# Side-chain changes in a minibinder against a DUF211 domain-containing protein

Target sequence: MARGIRLLVLDVLKPHQPMVTDLALGLSELEGVDGVNITLVEIDKETENVKITIMGDNLDYEEIVRTIEEFGGVVHSIDMVAAGKRIIEEEETPQDKLEEY

Starting minibinder: GFKELFEMFKRLFPQYDEMVDELKEEGFKDRRKIRKFSDLVGAKLRRAEELDEEAEDDEELEALIEQAENWLALFRRYLRALQ

Here is the predicted structure of the unmutated complex.
């Protein structure tokens, strides 16, 4: 129950077709996926760069990558991943850094 | 299913053809653009090869795979030259 990967945020490059709507629906049908959000980050004449957020339980990263690639995209990076019983989201927490002192 | 994935693959190929034509018109000078198209074609080739293993003997799919391989070889040559 509620184990494994539960949140993925992916940076994806794709051609304009198929549309993000087709990709979102295709990803949403995968086992373990509860929801999918695709946000357009940059659009060029030939390509789009999108941020794909996927939430669910026991998400299969390799299957998600395979599906993205079947829809013509390629994963450039994993920008965020969350696993375990509780999702700890990115919060505004002061970052302890070594200052010049 | 296989039929849906294959039809989606075929619909994507004209877009790749346009991307290659644009690179050709520009003289293959834009390293960033060549790399982007190489990434997209490479990912699609991996999926096409998996479909080919499942379909067996689909001449149209095999022709698309060969064309994608030729594009990747071309992109590699130009990326080396631009270093």
């Amino acid at each position: 129950m509620a184990r494994g990967i539960r949140l993925l945020v992916l940076d994806v490059l794709k051609p304009h077709q198929p549309m993000v709507t087709d990709l979102a629906l295709g990803l949403s049908e995968l086992e373990g996926v509860d929801g999918v959000n695709i946000t357009l980050v940059e659009i060029d004449k030939e390509t789009e760069n999108v941020k794909i957020t996927i939430m669910g339980d026991n998400l299969d990263y390799e299957e998600i990558v395979r599906t993205i690639e079947e829809f013509g995209g390629v994963v450039h990076s994993i920008d965020m991943v969350a696993a375990g019983k509780r999702i700890i989201e990115e919060e505004e927490t002061p970052q302890d850094k070594l200052e010049e002192y | 299913g296989f039929k849906e994935l294959f039809e989606m693959f075929k619909r994507l190929f004209p877009q790749y053809d346009e991307m290659v034509d644009e690179l050709k018109e520009e003289g293959f000078k834009d390293r960033r653009k060549i790399r982007k198209f190489s990434d997209l074609v490479g990912a699609k080739l991996r999926r096409a090869e998996e479909l080919d293993e499942e379909a067996e003997d689909d001449e149209e799919l095999e022709a698309l795979i060969e064309q994608a391989e030729n594009w990747l070889a071309l992109f590699r040559r130009y990326l080396r030259a631009l270093q």

The target site comprised a helix (Arg66, Glu69, Glu70, Phe71), strand residues (Leu13, Lys14, Val74, His76) and loops (Pro15 to Pro18, Asp44 to Thr47, Gly72, Gly73). The starting design, which served as the first lead, met it with helices 1 and 2. All structures and binding outcomes described here were computed, and none was measured.

## 1. Val41Ile

In silico, the Val41Ile variant's affinity improved greatly over the starting design, and it became the current lead. Neither side chain at this helix 2 position steadily touched the target. However, binder Leu12, Phe37 and Leu40 gained packing on target Gly72, Thr47 and Gly73, respectively, suggesting that the extra carbon helped indirectly by adjusting how the helices sat.

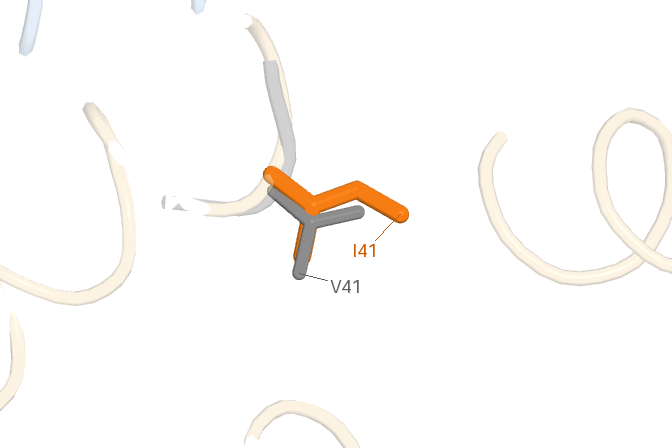
Val41Ile, with the old side chain gray and the new one orange; target residues, blue in other close-ups, are too distant to be drawn. Only one of the repeated predictions is pictured each time, with dashes for its possible hydrogen bonds; the description keeps to bonds found in a majority of the models.

## 2. Leu5Val and Ala43Gly

For Leu5Val with Ala43Gly, predicted binding worsened sharply. In helix 1, the shorter Val5 lost leucine's packing on target Glu70. In helix 2, Ala43 had rested on target Glu69 and Val74, whereas glycine, which also tends to destabilize helices, only grazed Glu69. Either change could have been responsible.

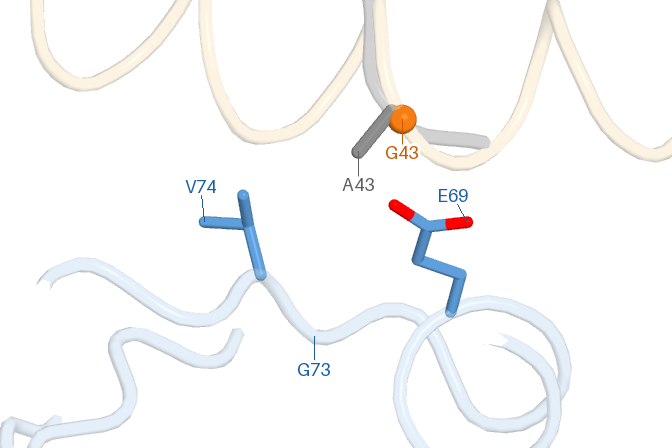
Ala43Gly with target Glu69, Gly73 and Val74.

## 3. Gln15Phe, Phe37Trp and Arg47Tyr

The variant carrying Gln15Phe, Phe37Trp and Arg47Tyr was predicted to bind far less tightly than the current lead. It could not be placed reliably, leaving its contacts unknown. In the lead, Gln15 hydrogen-bonded to the backbone of target His16 and Gln17, Phe37 lay against target Glu46 and Thr47, and Arg47 formed a salt bridge with target Glu69. The aromatic replacements may have sacrificed polar contacts or crowded the site.

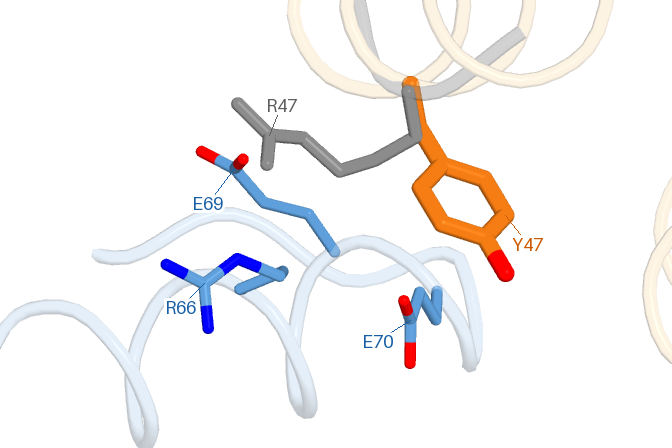
Arg47Tyr, laid onto the earlier design's pose, with target Arg66, Glu69 and Glu70.

## 4. Lys44Ile

Lys44Ile, modeled in helix 2, appeared to impair binding. Isoleucine still packed on target Glu70 but lost lysine's hydrogen bond to that residue's backbone. Binder Leu40 also left target Gly73 and Val74, so the branched side chain may have disturbed nearby packing.

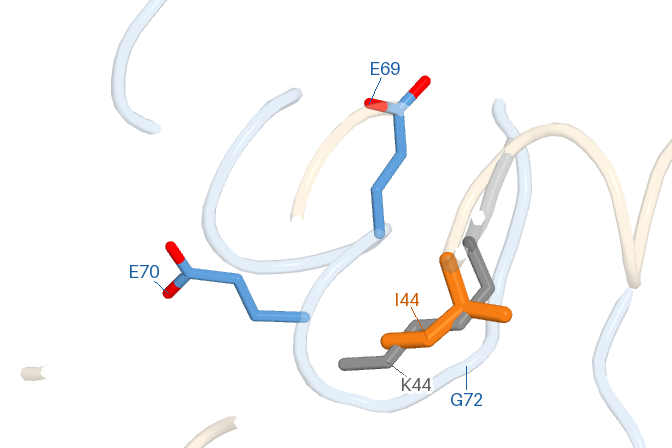
Lys44Ile with target Glu69, Glu70 and Gly72.

## 5. Asp39Leu and Arg47Tyr

When Asp39Leu and Arg47Tyr were introduced, predicted binding declined steeply. No dependable pose emerged. Leucine could not reproduce the hydrogen bond from Asp39 to target His76, nor tyrosine the salt bridge to target Glu69, but their effects could not be separated.

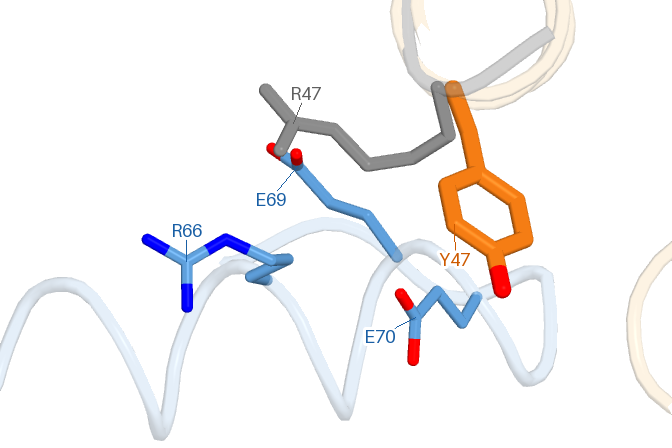
Arg47Tyr, superposed on the earlier design's pose, with target Arg66, Glu69 and Glu70.

## 6. Met8Leu

In silico, the Met8Leu variant's affinity was on par with the current lead, which was retained. Methionine in helix 1 had packed on target Phe71, while leucine only brushed target Glu70. The Phe71 contact therefore seemed dispensable.

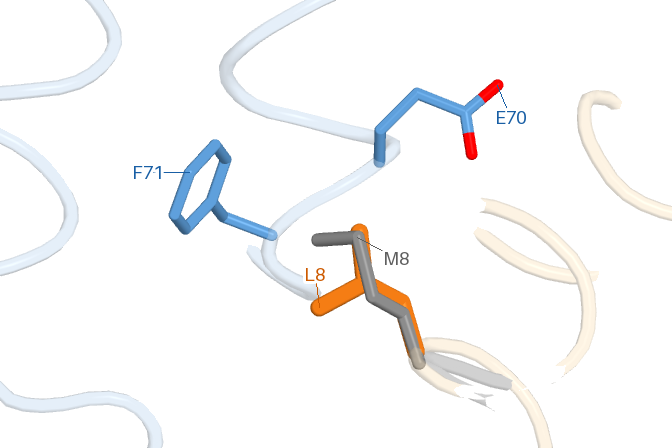
Met8Leu with target Glu70 and Phe71.

## 7. Leu5Arg and Glu18Ser

With Leu5Arg and Glu18Ser, predicted binding improved, and this variant became the current lead. Arg5 preserved packing on target Glu70 and added a salt bridge to it, as did binder Lys44. Ser18 hydrogen-bonded to target Glu46, where glutamate had made no lasting contact. Both helix 1 changes plausibly suited these acidic patches, although binder Glu22 lost its salt bridge with target Lys45.

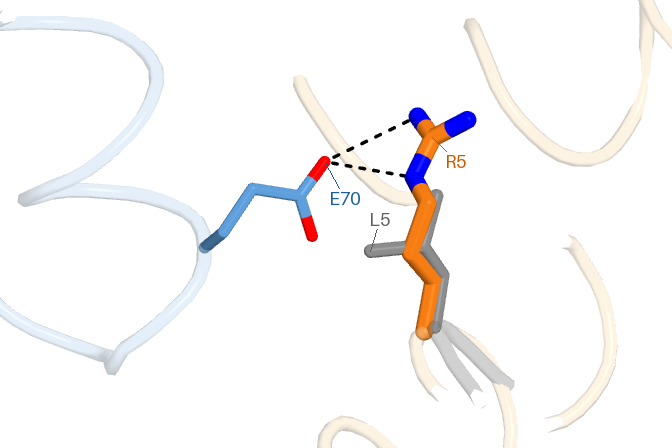
Leu5Arg with target Glu70.

## 8. Met8Ile

The Met8Ile variant was predicted to bind about as tightly as the current lead and was not adopted. Packing on target Pro18 and Phe71 gave way to glancing contacts with these residues and Glu70, again suggesting some latitude at this position.

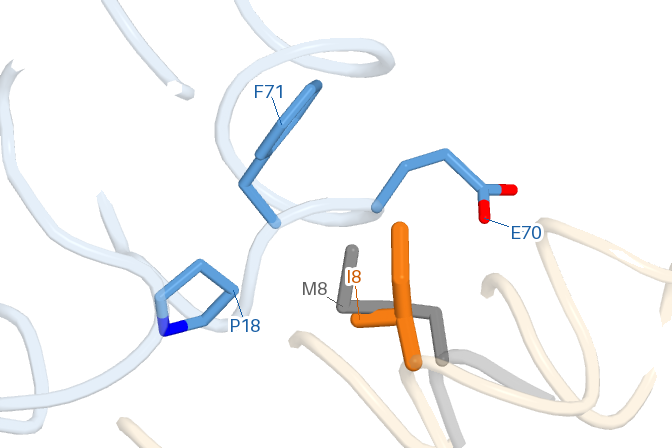
Met8Ile with target Pro18, Glu70 and Phe71.

## 9. Glu22Tyr and Arg47Tyr

Modeled together, Glu22Tyr and Arg47Tyr appeared to impair binding severely. Tyr22 packed on target Lys45 and removed a like-charge pairing with target Glu46. Tyr47 touched target Glu70 but lacked arginine's contacts with target Arg66 and Glu69, and binder Arg5 lost its salt bridge. The recurrence of Tyr47 in poor variants hinted at an ill-fitting ring, although it was never tested alone.

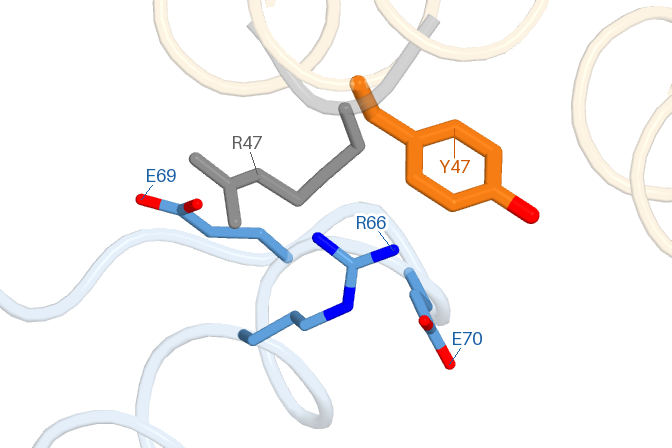
Arg47Tyr with target Arg66, Glu69 and Glu70.

## 10. Arg5Asp, Leu12Phe and Phe37Met

When Arg5Asp, Leu12Phe and Phe37Met were introduced, predicted binding fell sharply. Asp5 lost contact with target Glu70, whose charge it shared. Met37 gave up target Glu46 and Thr47 and merely skimmed target Leu13. Phe12 reached beyond target Gly72 to Pro18, Glu70 and Phe71, but this broader packing either failed to compensate or was itself disruptive.

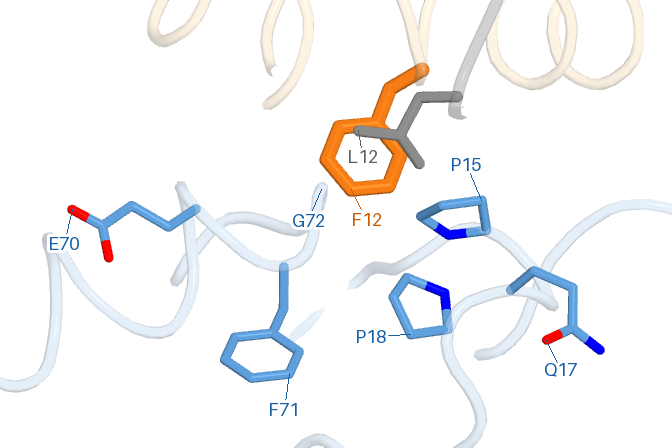
Leu12Phe with target Pro15, Gln17, Pro18, Glu70, Phe71 and Gly72.

## 11. Arg5Asn, Gln15Thr and Arg46His

In silico, affinity with Arg5Asn, Gln15Thr and Arg46His declined relative to the current lead. Asn5 and His46 lacked the arginines' salt bridges to target Glu70 and Glu69, respectively. Thr15 lost the hydrogen bonds to the backbone of target His16 and Gln17. Each shorter side chain surrendered polar contacts, so the cost may have been shared.

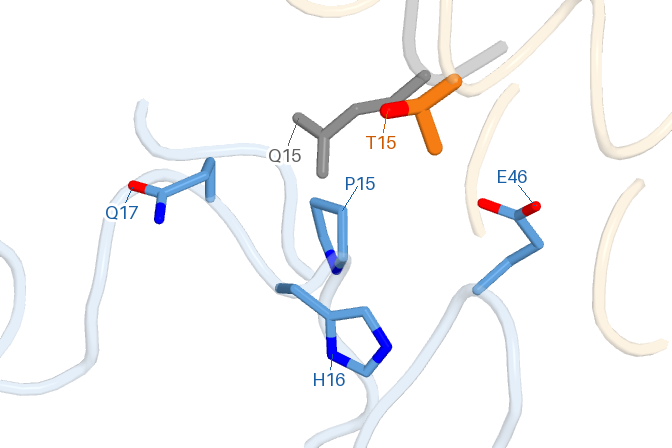
Gln15Thr with target Pro15, His16, Gln17 and Glu46.

## 12. Met8Ala and Ala43Leu

For Met8Ala with Ala43Leu, predicted binding worsened greatly. The complex could not be modeled with confidence. Alanine may have been too small to cover target Pro18 and Phe71, or leucine too large for the space against target Glu69 and Val74.

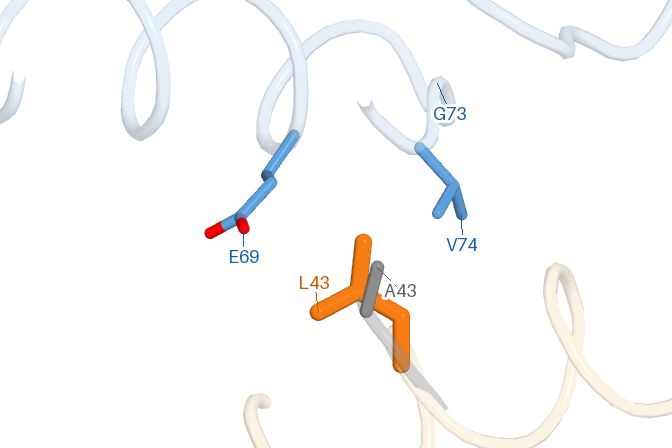
Ala43Leu with target Glu69, Gly73 and Val74.

## 13. Met19Phe

The Met19Phe variant was predicted to bind about as tightly as the current lead, which stayed in place. The ring in helix 1 kept methionine's packing on target Glu46 and extended to Thr47, while binder Met8 left target Phe71. This loop seemed to accommodate extra bulk without rewarding it.

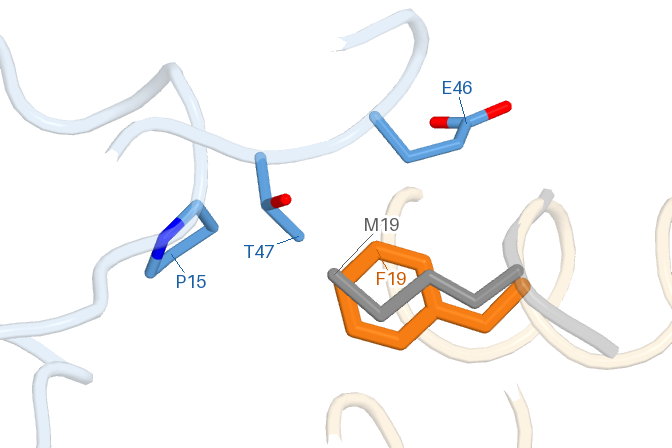
Met19Phe with target Pro15, Glu46 and Thr47.

## 14. Glu22Asp

Glu22Asp appeared in the model to leave binding essentially unaffected and was not kept. Shortening this helix 1 side chain still left a negative charge near target Glu46, so any repulsion presumably persisted.

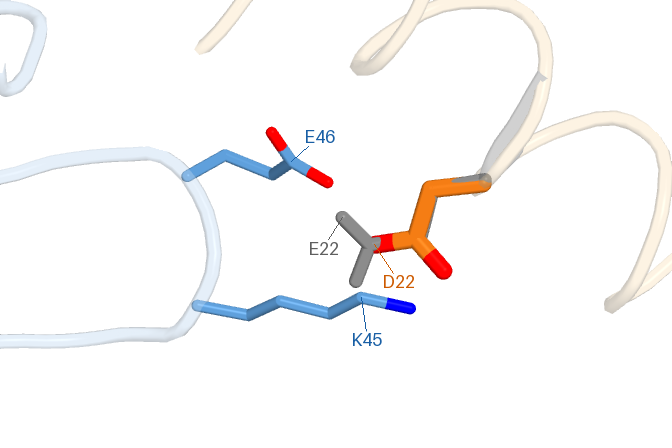
Glu22Asp with target Lys45 and Glu46.

## 15. Glu4Arg, Tyr16Phe and Lys44Ala

When Glu4Arg, Tyr16Phe and Lys44Ala were introduced, predicted binding improved, making this variant the current lead. Binder positions 4 and 16 had no steady target contact before or after. Ala44 lost lysine's packing, hydrogen bond and salt bridge with target Glu70, and binder Arg5 also lost its bridge, while binder Glu50 gained one with target Arg66. These contacts did not readily explain the gain, and no single change could be credited.

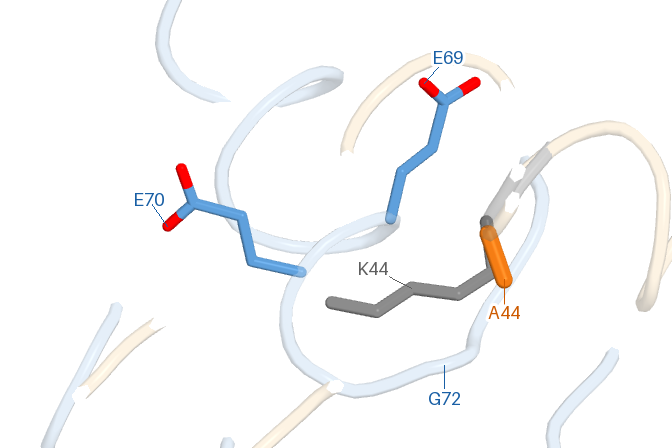
Lys44Ala with target Glu69, Glu70 and Gly72.

## 16. Met8Ile and Met19Phe

In silico, affinity with Met8Ile and Met19Phe was on par with the current lead, and neither was carried forward. Ile8 retained target Phe71 but not Glu70, while Phe19 retained target Glu46 and exchanged Pro15 for Thr47. As when tested singly, these hydrophobic replacements seemed interchangeable with methionine.

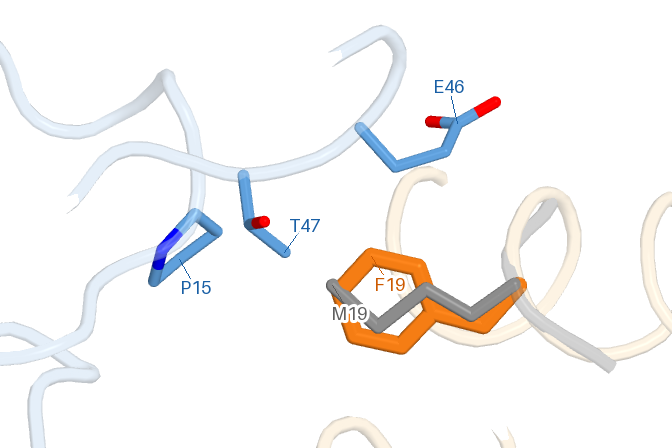
Met19Phe with target Pro15, Glu46 and Thr47.

## 17. Phe37Tyr and Arg47Val

With Phe37Tyr and Arg47Val, predicted binding held, and the current lead was retained. Tyr37 packed on target Glu46 and Thr47 as phenylalanine had. Val47 still packed on target Glu69 and Glu70, losing both the Glu69 salt bridge and the like-charge approach to target Arg66. Those effects may have offset each other, suggesting that loss of the bridge alone did not explain the Tyr47 results.

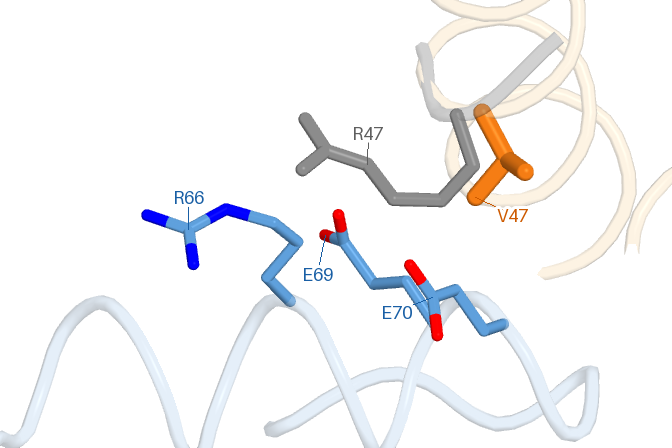
Arg47Val with target Arg66, Glu69 and Glu70.

## Final design and target preferences

Variant 15 was the best overall, carrying Glu4Arg, Leu5Arg, Tyr16Phe, Glu18Ser, Val41Ile and Lys44Ala. It was predicted to bind far better than the starting design, with a confidently modeled interface.

Final minibinder: GFKRRFEMFKRLFPQFDSMVDELKEEGFKDRRKIRKFSDLIGAALRRAEELDEEAEDDEELEALIEQAENWLALFRRYLRALQ

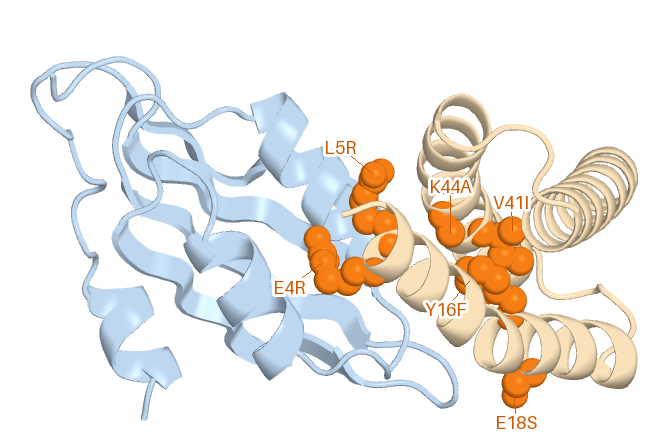
The final complex, with the target pale blue, the binder pale orange and side chains differing from the start as orange spheres.

The predictions favored a hydrophobic center, with binder Leu40 on the target's strands, Leu12 on target Gly72, a small Ala43 against target Val74, and phenylalanine or tyrosine at binder position 37. Isoleucine at position 41, away from direct contact, gave the only gain attributable to a single change. Binder position 8 accepted methionine, leucine or isoleucine, and position 19 methionine or phenylalanine.

Around this center, the favored design placed binder Arg5, Arg46 and Lys36 against target Glu70, Glu69 and Asp44, respectively, and binder Glu50 against target Arg66. Hydrogen bonds joined binder Gln15, Ser18 and Asp39 to the target's His16–Gln17 backbone, Glu46 and His76. Binder positions 44 and 47 did not appear to require a positive charge.

The predictions argued against isoleucine at binder position 44. Less certainly, because these changes came in combinations, they disfavored tyrosine at 47, glycine or leucine at 43, short or acidic residues at 5, and removal of the hydrogen-bonding side chains at 15 and 39.